Q: The target is a DUF4174 domain-containing protein from Rhodonellum, possibly just one domain of it, and the binder is a 93-residue minibinder. Where on the target does the binder sit?
Target sequence: MGLYWMILAMMMMAGQDNDLKLEDLKWKNRVVLFFPEGGEQELDFTDSLLLEMKDRKLALFVFEGSPFTNHEKTFSLNEIDQLQKRYQMGSTKSCWVLIGLDGGVKLRREGNLDMDLVFKTIDSMPMRVSEKKEISSITIQLIYY
Starting binder sequence: MLREIIKKFNEVYKEFKKEYGSNPEFKPLLPLMRLYFYSKFVNKNLGKKKDEATLEDLEKFLEKMKELIKWALGEEYAEFFEKFKERFLKALQ

Modelled complex:
């Protein structure tokens, strides 16, 4: 009760962006949705890990008692409910999904979030390979001056 | 500076989680502070080479977060956040 009330109050505060829908991220971000259950996974979000995620256009959303995102907006309460129904699907274990740029599920796992597996999977995608070539070209142009 | 700010935030956050993990009044505020810090401050400043975040930027942000907590939840919660802010800034000195 107190945590729910606090979450609602913080989300309703002026300047808090909480109107995001998953569809808004299609063709903008790869997405991980993590639904922890029971235990809390200790995730150490260093600047280097966050840069690795940014480089891959990866937005992480951790739900429930330890909410987290590296994205500038949070999902609405209604969207959170819909995402839980669609992707958690009544699971009683921790679970997570990786959603590609096209909105399609690329990985589905139970248990702790495995960021190494996430990065390995993204790095094997054809669109990621093309993306790295584009970034390298832009970086060379910027360094030129 | 952002790397050190993130590192110290996580260290102090873990300390507060241990200290207040059994306190039903303040325990729920900790993850919201963390969510707001990463979503707003870290997201805004990540990857900037030349205009890297400074301690002044952080202090302004933390004061804004305190005022937001005060407005939304009241003075008692703002004072709790002040304890966190003071320890966090001290750890950066």
């Amino acid at each position: 009760m107190g945590l729910y009330w606090m979450i609602l109050a913080m989300m309703m505060m002026a300047g808090q962006d909480n109107d995001l829908k998953l569809e808004d991220l299609k063709w903008k971000n790869r997405v991980v949705l993590f639904f922890p259950e029971g235990g809390e996974q200790e995730l150490d979000f260093t600047d280097s890990l966050l840069l690795e995620m940014k480089d891959r256009k990866l937005a992480l959303f951790v739900f429930e008692g330890s909410p987290f995102t590296n994205h500038e907006k949070t999902f609405s309460l209604n969207e959170i409910d819909q995402l839980q129904k669609r992707y958690q699907m009544g699971s009683t274990k921790s679970c997570w999904v990786l959603i590609g740029l096209d909105g399609g599920v690329k990985l589905r796992r139970e248990g702790n979030l495995d960021m190494d597996l996430v990065f390995k999977t993204i790095d094997s995608m054809p669109m990621r390979v093309s993306e790295k070539k584009e970034i390298s070209s832009i970086t060379i142009q910027l360094i030129y001056y | 500076m952002l790397r050190e700010i993130i590192k110290k935030f996580n260290e102090v956050y873990k300390e507060f989680k241990k200290e207040y993990g059994s306190n039903p009044e303040f325990k729920p505020l900790l993850p919201l502070m963390r969510l707001y810090f990463y979503s707003k401050f870290v997201n805004k400043n990540l990857g900037k080479k030349k205009d890297e975040a400074t301690l002044e930027d952080l202090e302004k942000f933390l004061e804004k977060m305190k005022e937001l907590i005060k407005w939304a939840l009241g003075e008692e919660y703002a004072e709790f956040f002040e304890k966190f802010k003071e320890r966090f800034l001290k750890a950066l000195q």

A: It sits on two kinds of surface. One is helical and largely greasy: the target's Trp5, Leu8 and Met11 to Met13, plus Leu50 and Leu51, with Asp47 and Lys54 adding charge. The other is loops: Asp17, Glu40 to Thr46, and Gly65 to Thr74, which include Pro67 and Phe68. The binder's helices 1 and 2 make most of the contacts. Structures and effects here are all computed, from models and interface scores; no experiment has tested them.

Q: Take I6H/N10Q/L46P first. What do the old residues do?

A: Binder Ile6, on helix 1, rests on target Asp47, and Asn10 grazes Asp44 and Phe45. Leu46, in the loop after helix 2, covers Leu50, Leu51 and Lys54, and its backbone hydrogen-bonds to Lys54. The predicted effect is strongly negative, so the parent stays. The model finds no reliable placement for this mutant. One possible reason is that proline alters the backbone just where the backbone itself bonds to the target, but three substitutions came together.

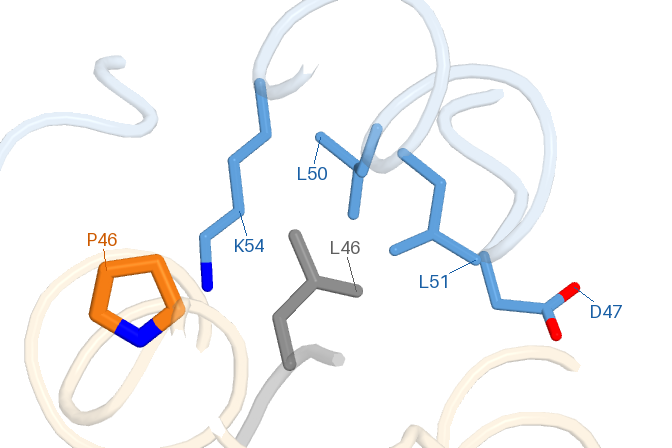
Close-up of L46P near target Asp47, Leu50, Leu51 and Lys54, with the old side chain gray, the new one orange and the target's residues blue. These views use one predicted model apiece and draw its polar contacts as dashes; a bond that most other predictions lack is treated as absent in the text.

Q: And R34N/L46E, on the same parent?

A: Arg34, on helix 2, hydrogen-bonds to the backbone of target Leu43 and lies on Phe45; Leu46 is as before. This mutant is predicted to bind much worse, and the parent stands. Again no trustworthy pose emerges. Asparagine is shorter and uncharged, and glutamate puts a charge where leucine met leucines; either could plausibly hurt.

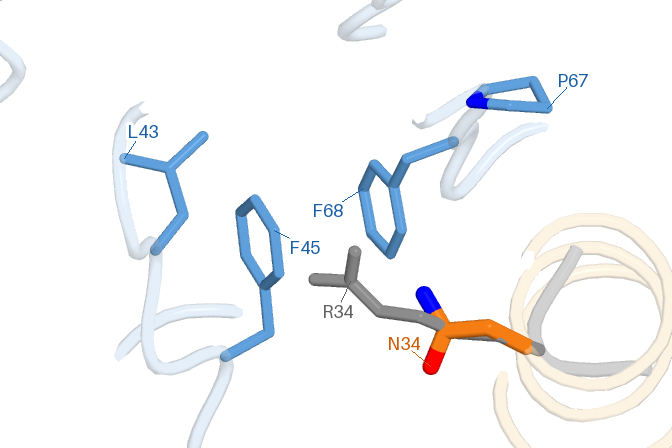
Close-up of R34N near target Leu43, Phe45, Pro67 and Phe68.

Q: What about P28K/W71E?

A: Pro28, at the start of helix 2, has no steady contact, and Trp71, on helix 3, only brushes target Ala14. Predicted affinity is essentially unchanged, so the parent is kept. Lys28 now reaches Met6 and Glu71 lies by Met13. Since neither old residue did much, a small effect is unsurprising.

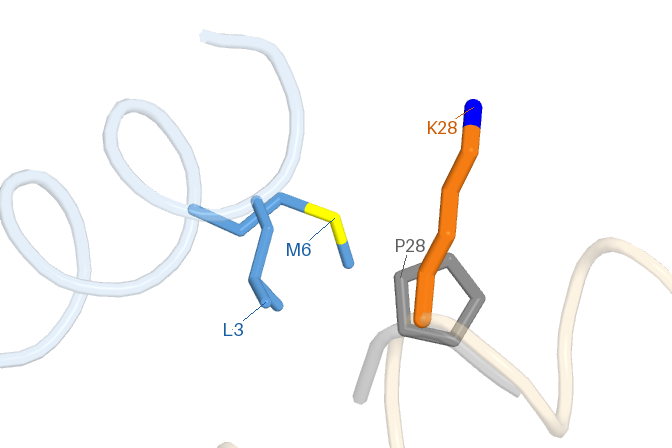
Close-up of P28K near target Leu3 and Met6.

Q: Next, P31G/L68Q/F81V?

A: Pro31, on helix 2, sits against target Pro67. Leu68, on helix 3, grazes Ala14, and Phe81, on helix 4, touches nothing steadily. The mutant is predicted to bind better and becomes the parent, carrying all three substitutions. Gly31 keeps only a light touch on Pro67, while neighbouring Leu35 gains Thr69. Asn43 and Leu46 each lose a little contact, so the contacts don't clearly explain the gain.

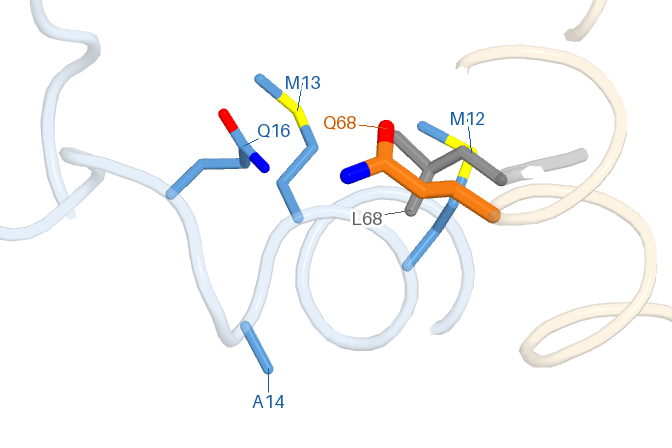
Close-up of L68Q near target Met12, Met13, Ala14 and Gln16.

Q: From that parent, G31V/L46F/Y77M?

A: Gly31 lies lightly by Pro67, Leu46 covers Asp47, Leu50 and Leu51 while its backbone bonds to Lys54, and Tyr77, on helix 4, rests on target Trp5. Predicted affinity decreases sharply, and the parent remains. The pose is not dependable. Phenylalanine is still greasy but larger than leucine, so size may matter at 46, though the other two substitutions could be to blame.

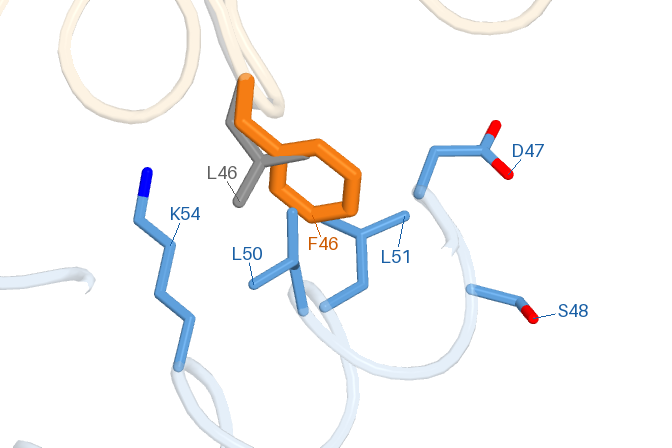
Close-up of L46F near target Asp47, Ser48, Leu50, Leu51 and Lys54.

Q: Then R3K/V12I/W71E?

A: Arg3, on helix 1, forms a salt bridge with target Asp47; Val12 and Trp71 have no steady contact in this parent. The trio is expected to enhance affinity, and all three substitutions pass into the new parent. Lys3 still lies against Asp47, though without a listed salt bridge. Elsewhere, Tyr13, Lys17 and Arg34 all gain contact with Ser66. That may be where the benefit arises, but which substitution brings it is unclear.

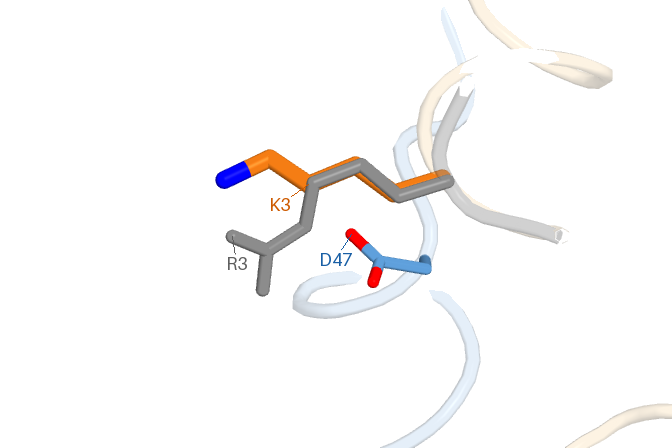
Close-up of R3K near target Asp47.

Q: How does K17E/S39Y/K40E fare?

A: Lys17 pairs with target Glu40 and hydrogen-bonds to Ser66. Lys40 pairs with Asp17 and bonds to the backbone of Glu72. Between them in function, Ser39 bonds to the backbone of His71, and its own backbone bonds to that of Thr69. The predicted effect is strongly negative; the parent is retained. No credible pose is left to inspect, but two glutamates would face target acids, and like charges repel, which probably contributes.

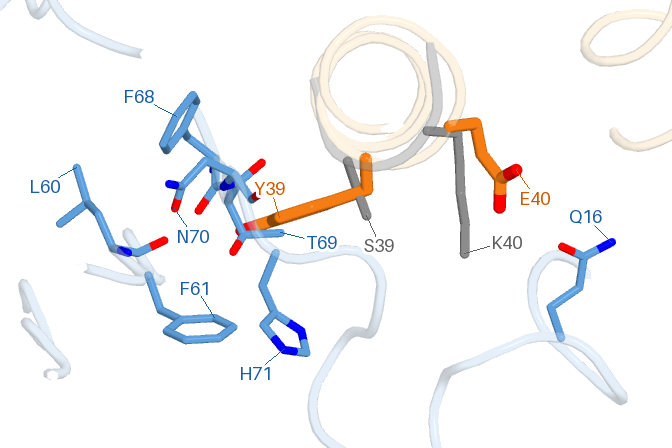
Close-up of S39Y and K40E near target Gln16, Leu60, Phe61, Phe68, Thr69, Asn70 and His71.

Q: And E25W/L35Y/I69M?

A: Only Leu35 has steady contacts: target Pro67, Phe68, Thr69 and Thr74. The mutant is predicted to bind worse, so it is dropped. Tyr35 keeps most of that contact and even hydrogen-bonds to Thr74, but Tyr13 and Lys17 lose Ser66, and Leu32 loses Met12. Perhaps the bulkier tyrosine disturbs its surroundings; the contacts can't separate it from the other two.

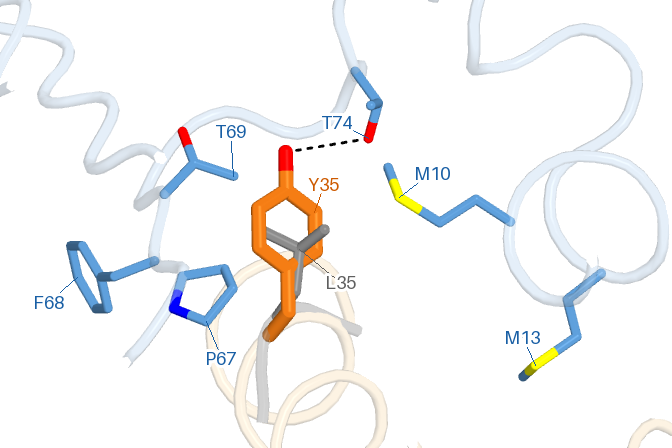
Close-up of L35Y near target Met10, Met13, Pro67, Phe68, Thr69 and Thr74.

Q: What of N43R/G47Y, at the end of helix 2 and in the loop?

A: Asn43 brushes target Asn70 and Glu72, and Gly47 brushes Leu51. Predicted affinity falls steeply, and the parent holds. Yet Arg43 gains a salt bridge with Glu72 and a hydrogen bond to the backbone of Asn70, while Tyr47 lies on Lys54. Against that, Ser39 loses its bonds to Thr69 and His71. The new contacts may cost more than they bring.

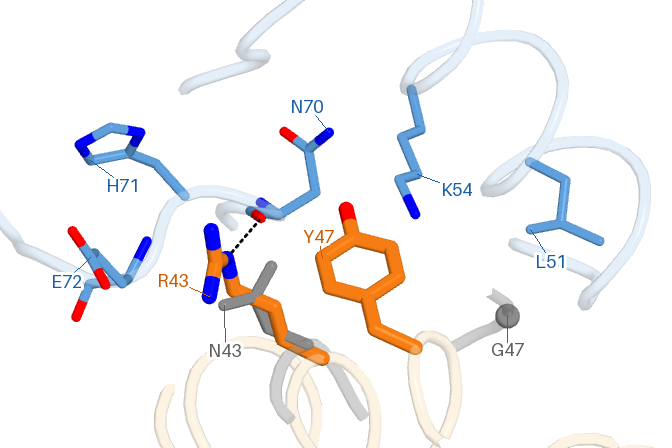
Close-up of N43R and G47Y near target Leu51, Lys54, Asn70, His71 and Glu72.

Q: E25W returns, now as E25W/A72L?

A: Glu25 still touches nothing, and Ala72, on helix 3, sits on target Met11. This pair is expected to reduce affinity, and the parent is unchanged. Trp25 finds Met1 and Leu72 reaches Met12 and Met13, but Tyr13 and Arg34 lose Ser66 and Leu32 loses Met12. Larger greasy side chains add contact here, seemingly at the expense of contacts elsewhere.

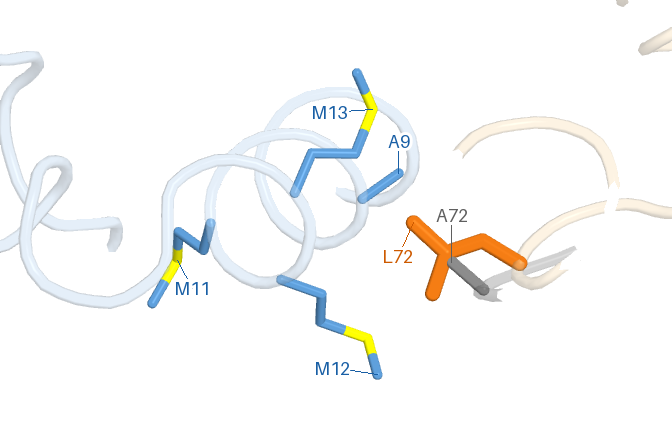
Close-up of A72L near target Ala9, Met11, Met12 and Met13.

Q: Position 35 comes up again in K8E/L35V. What happens?

A: Lys8, on helix 1, touches nothing steadily; Leu35 has the four contacts described earlier. The predicted effect is positive, and both substitutions enter the new parent. Val35 keeps Pro67 and Phe68 but gives up Thr69 and Thr74. Meanwhile Asn10 and Tyr38 each hydrogen-bond to the backbone of Phe45. A smaller greasy side chain may suit this spot, though K8E could share the credit.

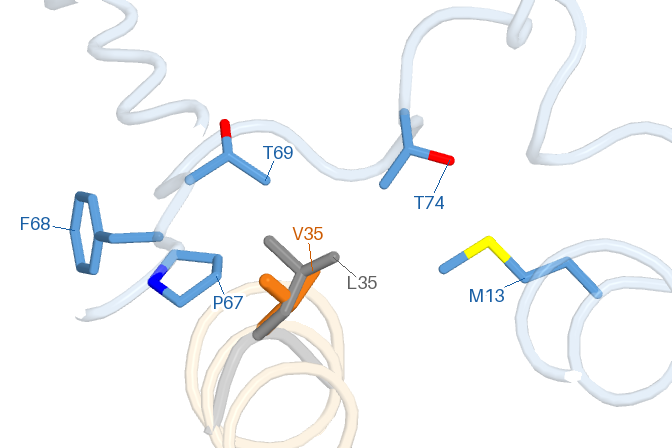
Close-up of L35V near target Met13, Pro67, Phe68, Thr69 and Thr74.

Q: Now K3R/V35Q/A53L?

A: Lys3 lies on target Asp47, Val35 on Pro67 and Phe68, and Ala53 on nothing. The mutant is predicted to bind far worse, leaving the parent in place. Arg3 still meets Asp47, and Gln35 adds Thr74, but the bonds from Asn10 and Tyr38 to Phe45 vanish. Polar glutamine against proline and phenylalanine is a likely weakness.

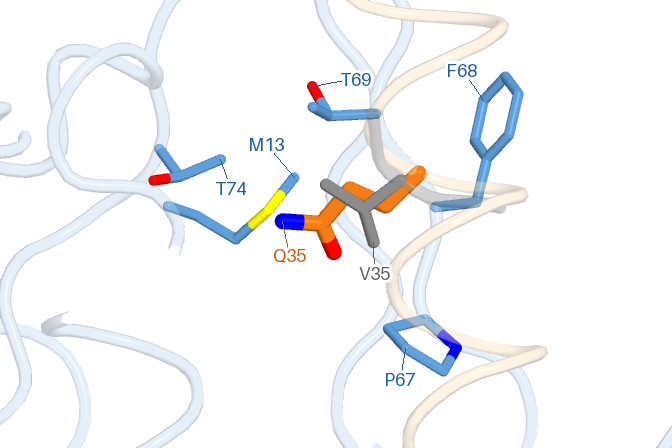
Close-up of V35Q near target Met13, Pro67, Phe68, Thr69 and Thr74.

Q: And P28Y/M33Y/S39D?

A: In this parent Pro28 rests on target Trp5, Met33 is free, and Ser39 hydrogen-bonds to the backbone of His71 and Glu72. Predicted affinity drops heavily, and the parent stays. Tyr28 spreads over Leu3, Ile7, Glu64, Gly65 and Pro67, but the whole pose shifts, and Asp39 hardly meets His71 and Glu72. An added negative charge near Glu72 may be unfavourable.

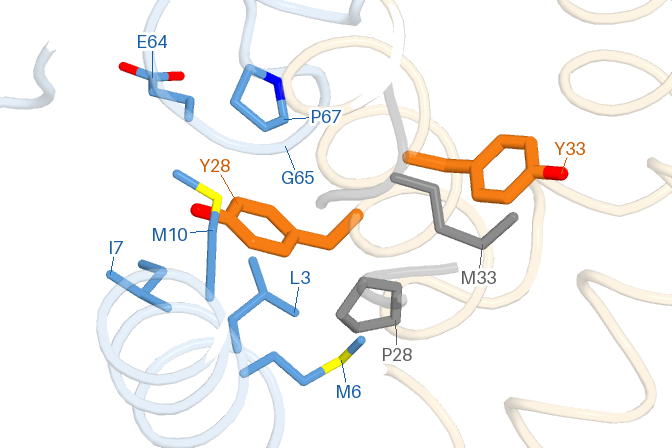
Close-up of P28Y and M33Y near target Leu3, Met6, Ile7, Met10, Glu64, Gly65 and Pro67.

Q: What does K14R/L73F do?

A: Lys14, on helix 1, pairs with target Asp44, and Leu73, on helix 3, covers Leu8. The predicted effect is close to neutral, so the parent is kept. Arg14 preserves the salt bridge, as its like charge would suggest. Phe73 turns to Met6 and Met10, another greasy patch, while Asn10 loses its bond to Phe45.

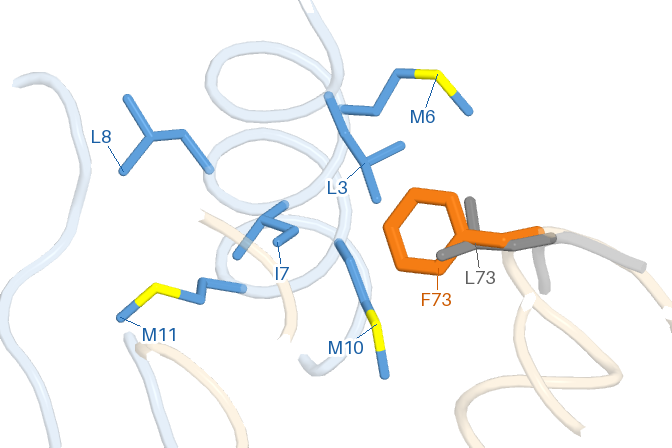
Close-up of L73F near target Leu3, Met6, Ile7, Leu8, Met10 and Met11.

Q: L29A/S39P/L46S?

A: Leu29 grazes target Leu8, Ser39 bonds to the backbone of His71 and Glu72, and Leu46 covers Asp47, Leu50 and Leu51. This mutant is predicted to bind much worse, and the parent survives. The modelled placement is unreliable. Proline can't supply serine's hydroxyl, and serine is a poor greasy substitute for leucine, so both changes are suspects.

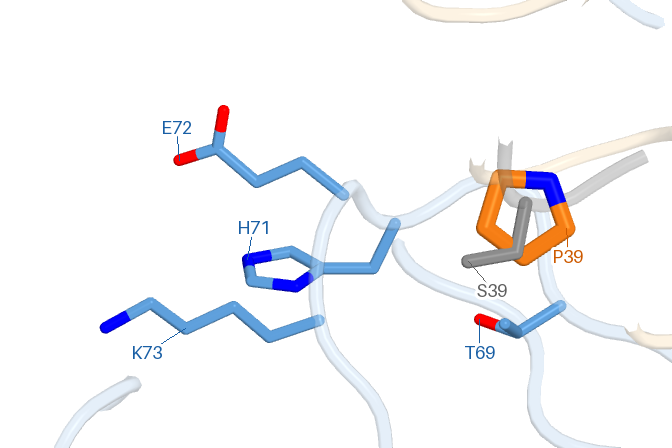
Close-up of S39P near target Thr69, His71, Glu72 and Lys73.

Q: And R34Q/V35A/Y77G?

A: Arg34 hydrogen-bonds to the backbone of Leu43 and Pro67 and lies on Ser66; Val35 meets Pro67 and Phe68; Tyr77 skims target Tyr4. A large loss of affinity is predicted, and the parent stands. No firm pose results. Glutamine lacks arginine's charge and reach, and alanine offers less greasy surface than valine, so the loss may be shared.

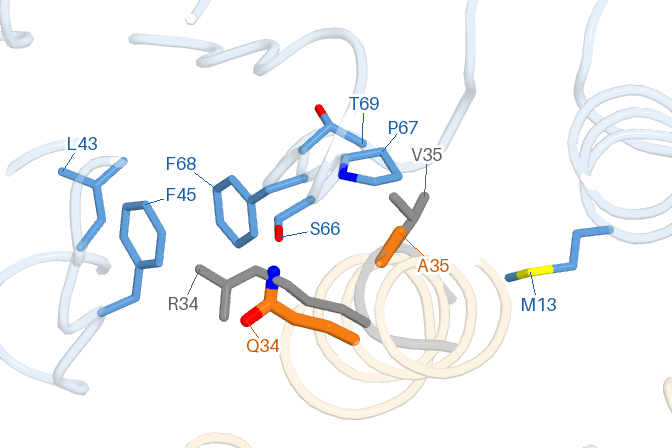
Close-up of R34Q and V35A near target Met13, Leu43, Phe45, Ser66, Pro67, Phe68 and Thr69.

Q: Which design comes out best overall?

A: The K8E/L35V mutant, which also carries P31G, L68Q, F81V, R3K, V12I and W71E. It is predicted to bind far better than the starting design, with a confident modelled interface.
Final binder sequence: MLKEIIKEFNEIYKEFKKEYGSNPEFKPLLGLMRVYFYSKFVNKNLGKKKDEATLEDLEKFLEKMKEQIKEALGEEYAEFVEKFKERFLKALQ

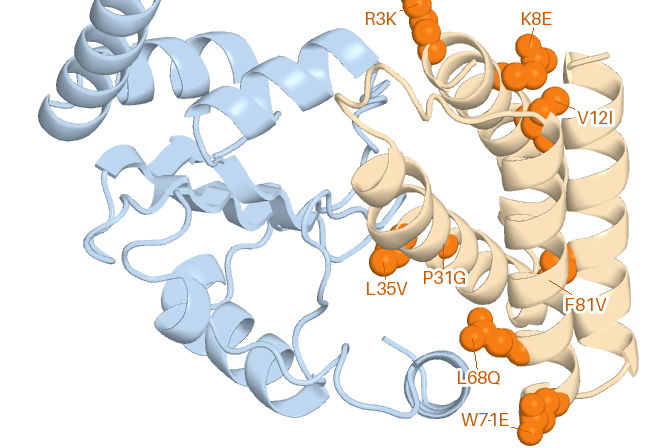
The whole final complex, with the target pale blue, the binder pale orange and the side chains that differ from the start as orange spheres.

Q: So what does this target want from a binder?

A: The predictions favor a helix 2 that meets the loops with a mix of chemistries. Position 35 seems to want a modest greasy side chain: valine does well, while mutants with tyrosine, glutamine or alanine there do worse. Arginine at 34 and serine at 39 look worth keeping, since every mutant that replaces either fares far worse, always alongside other substitutions. Lysines at 17 and 40 suit the target's acids, and acids there are best avoided. On helix 1, a positive side chain at 3 and 14 fits Asp47 and Asp44, with lysine and arginine both tolerated at 14. In the loop, leucine at 46 appears hard to replace: proline, glutamate, phenylalanine and serine all appear in strongly losing mutants, though never alone. Extra bulk deserves caution at 25, 43, 47 and 72, because new contacts there come with losses elsewhere. Most substitutions were tested in groups, so these are leanings, not proofs.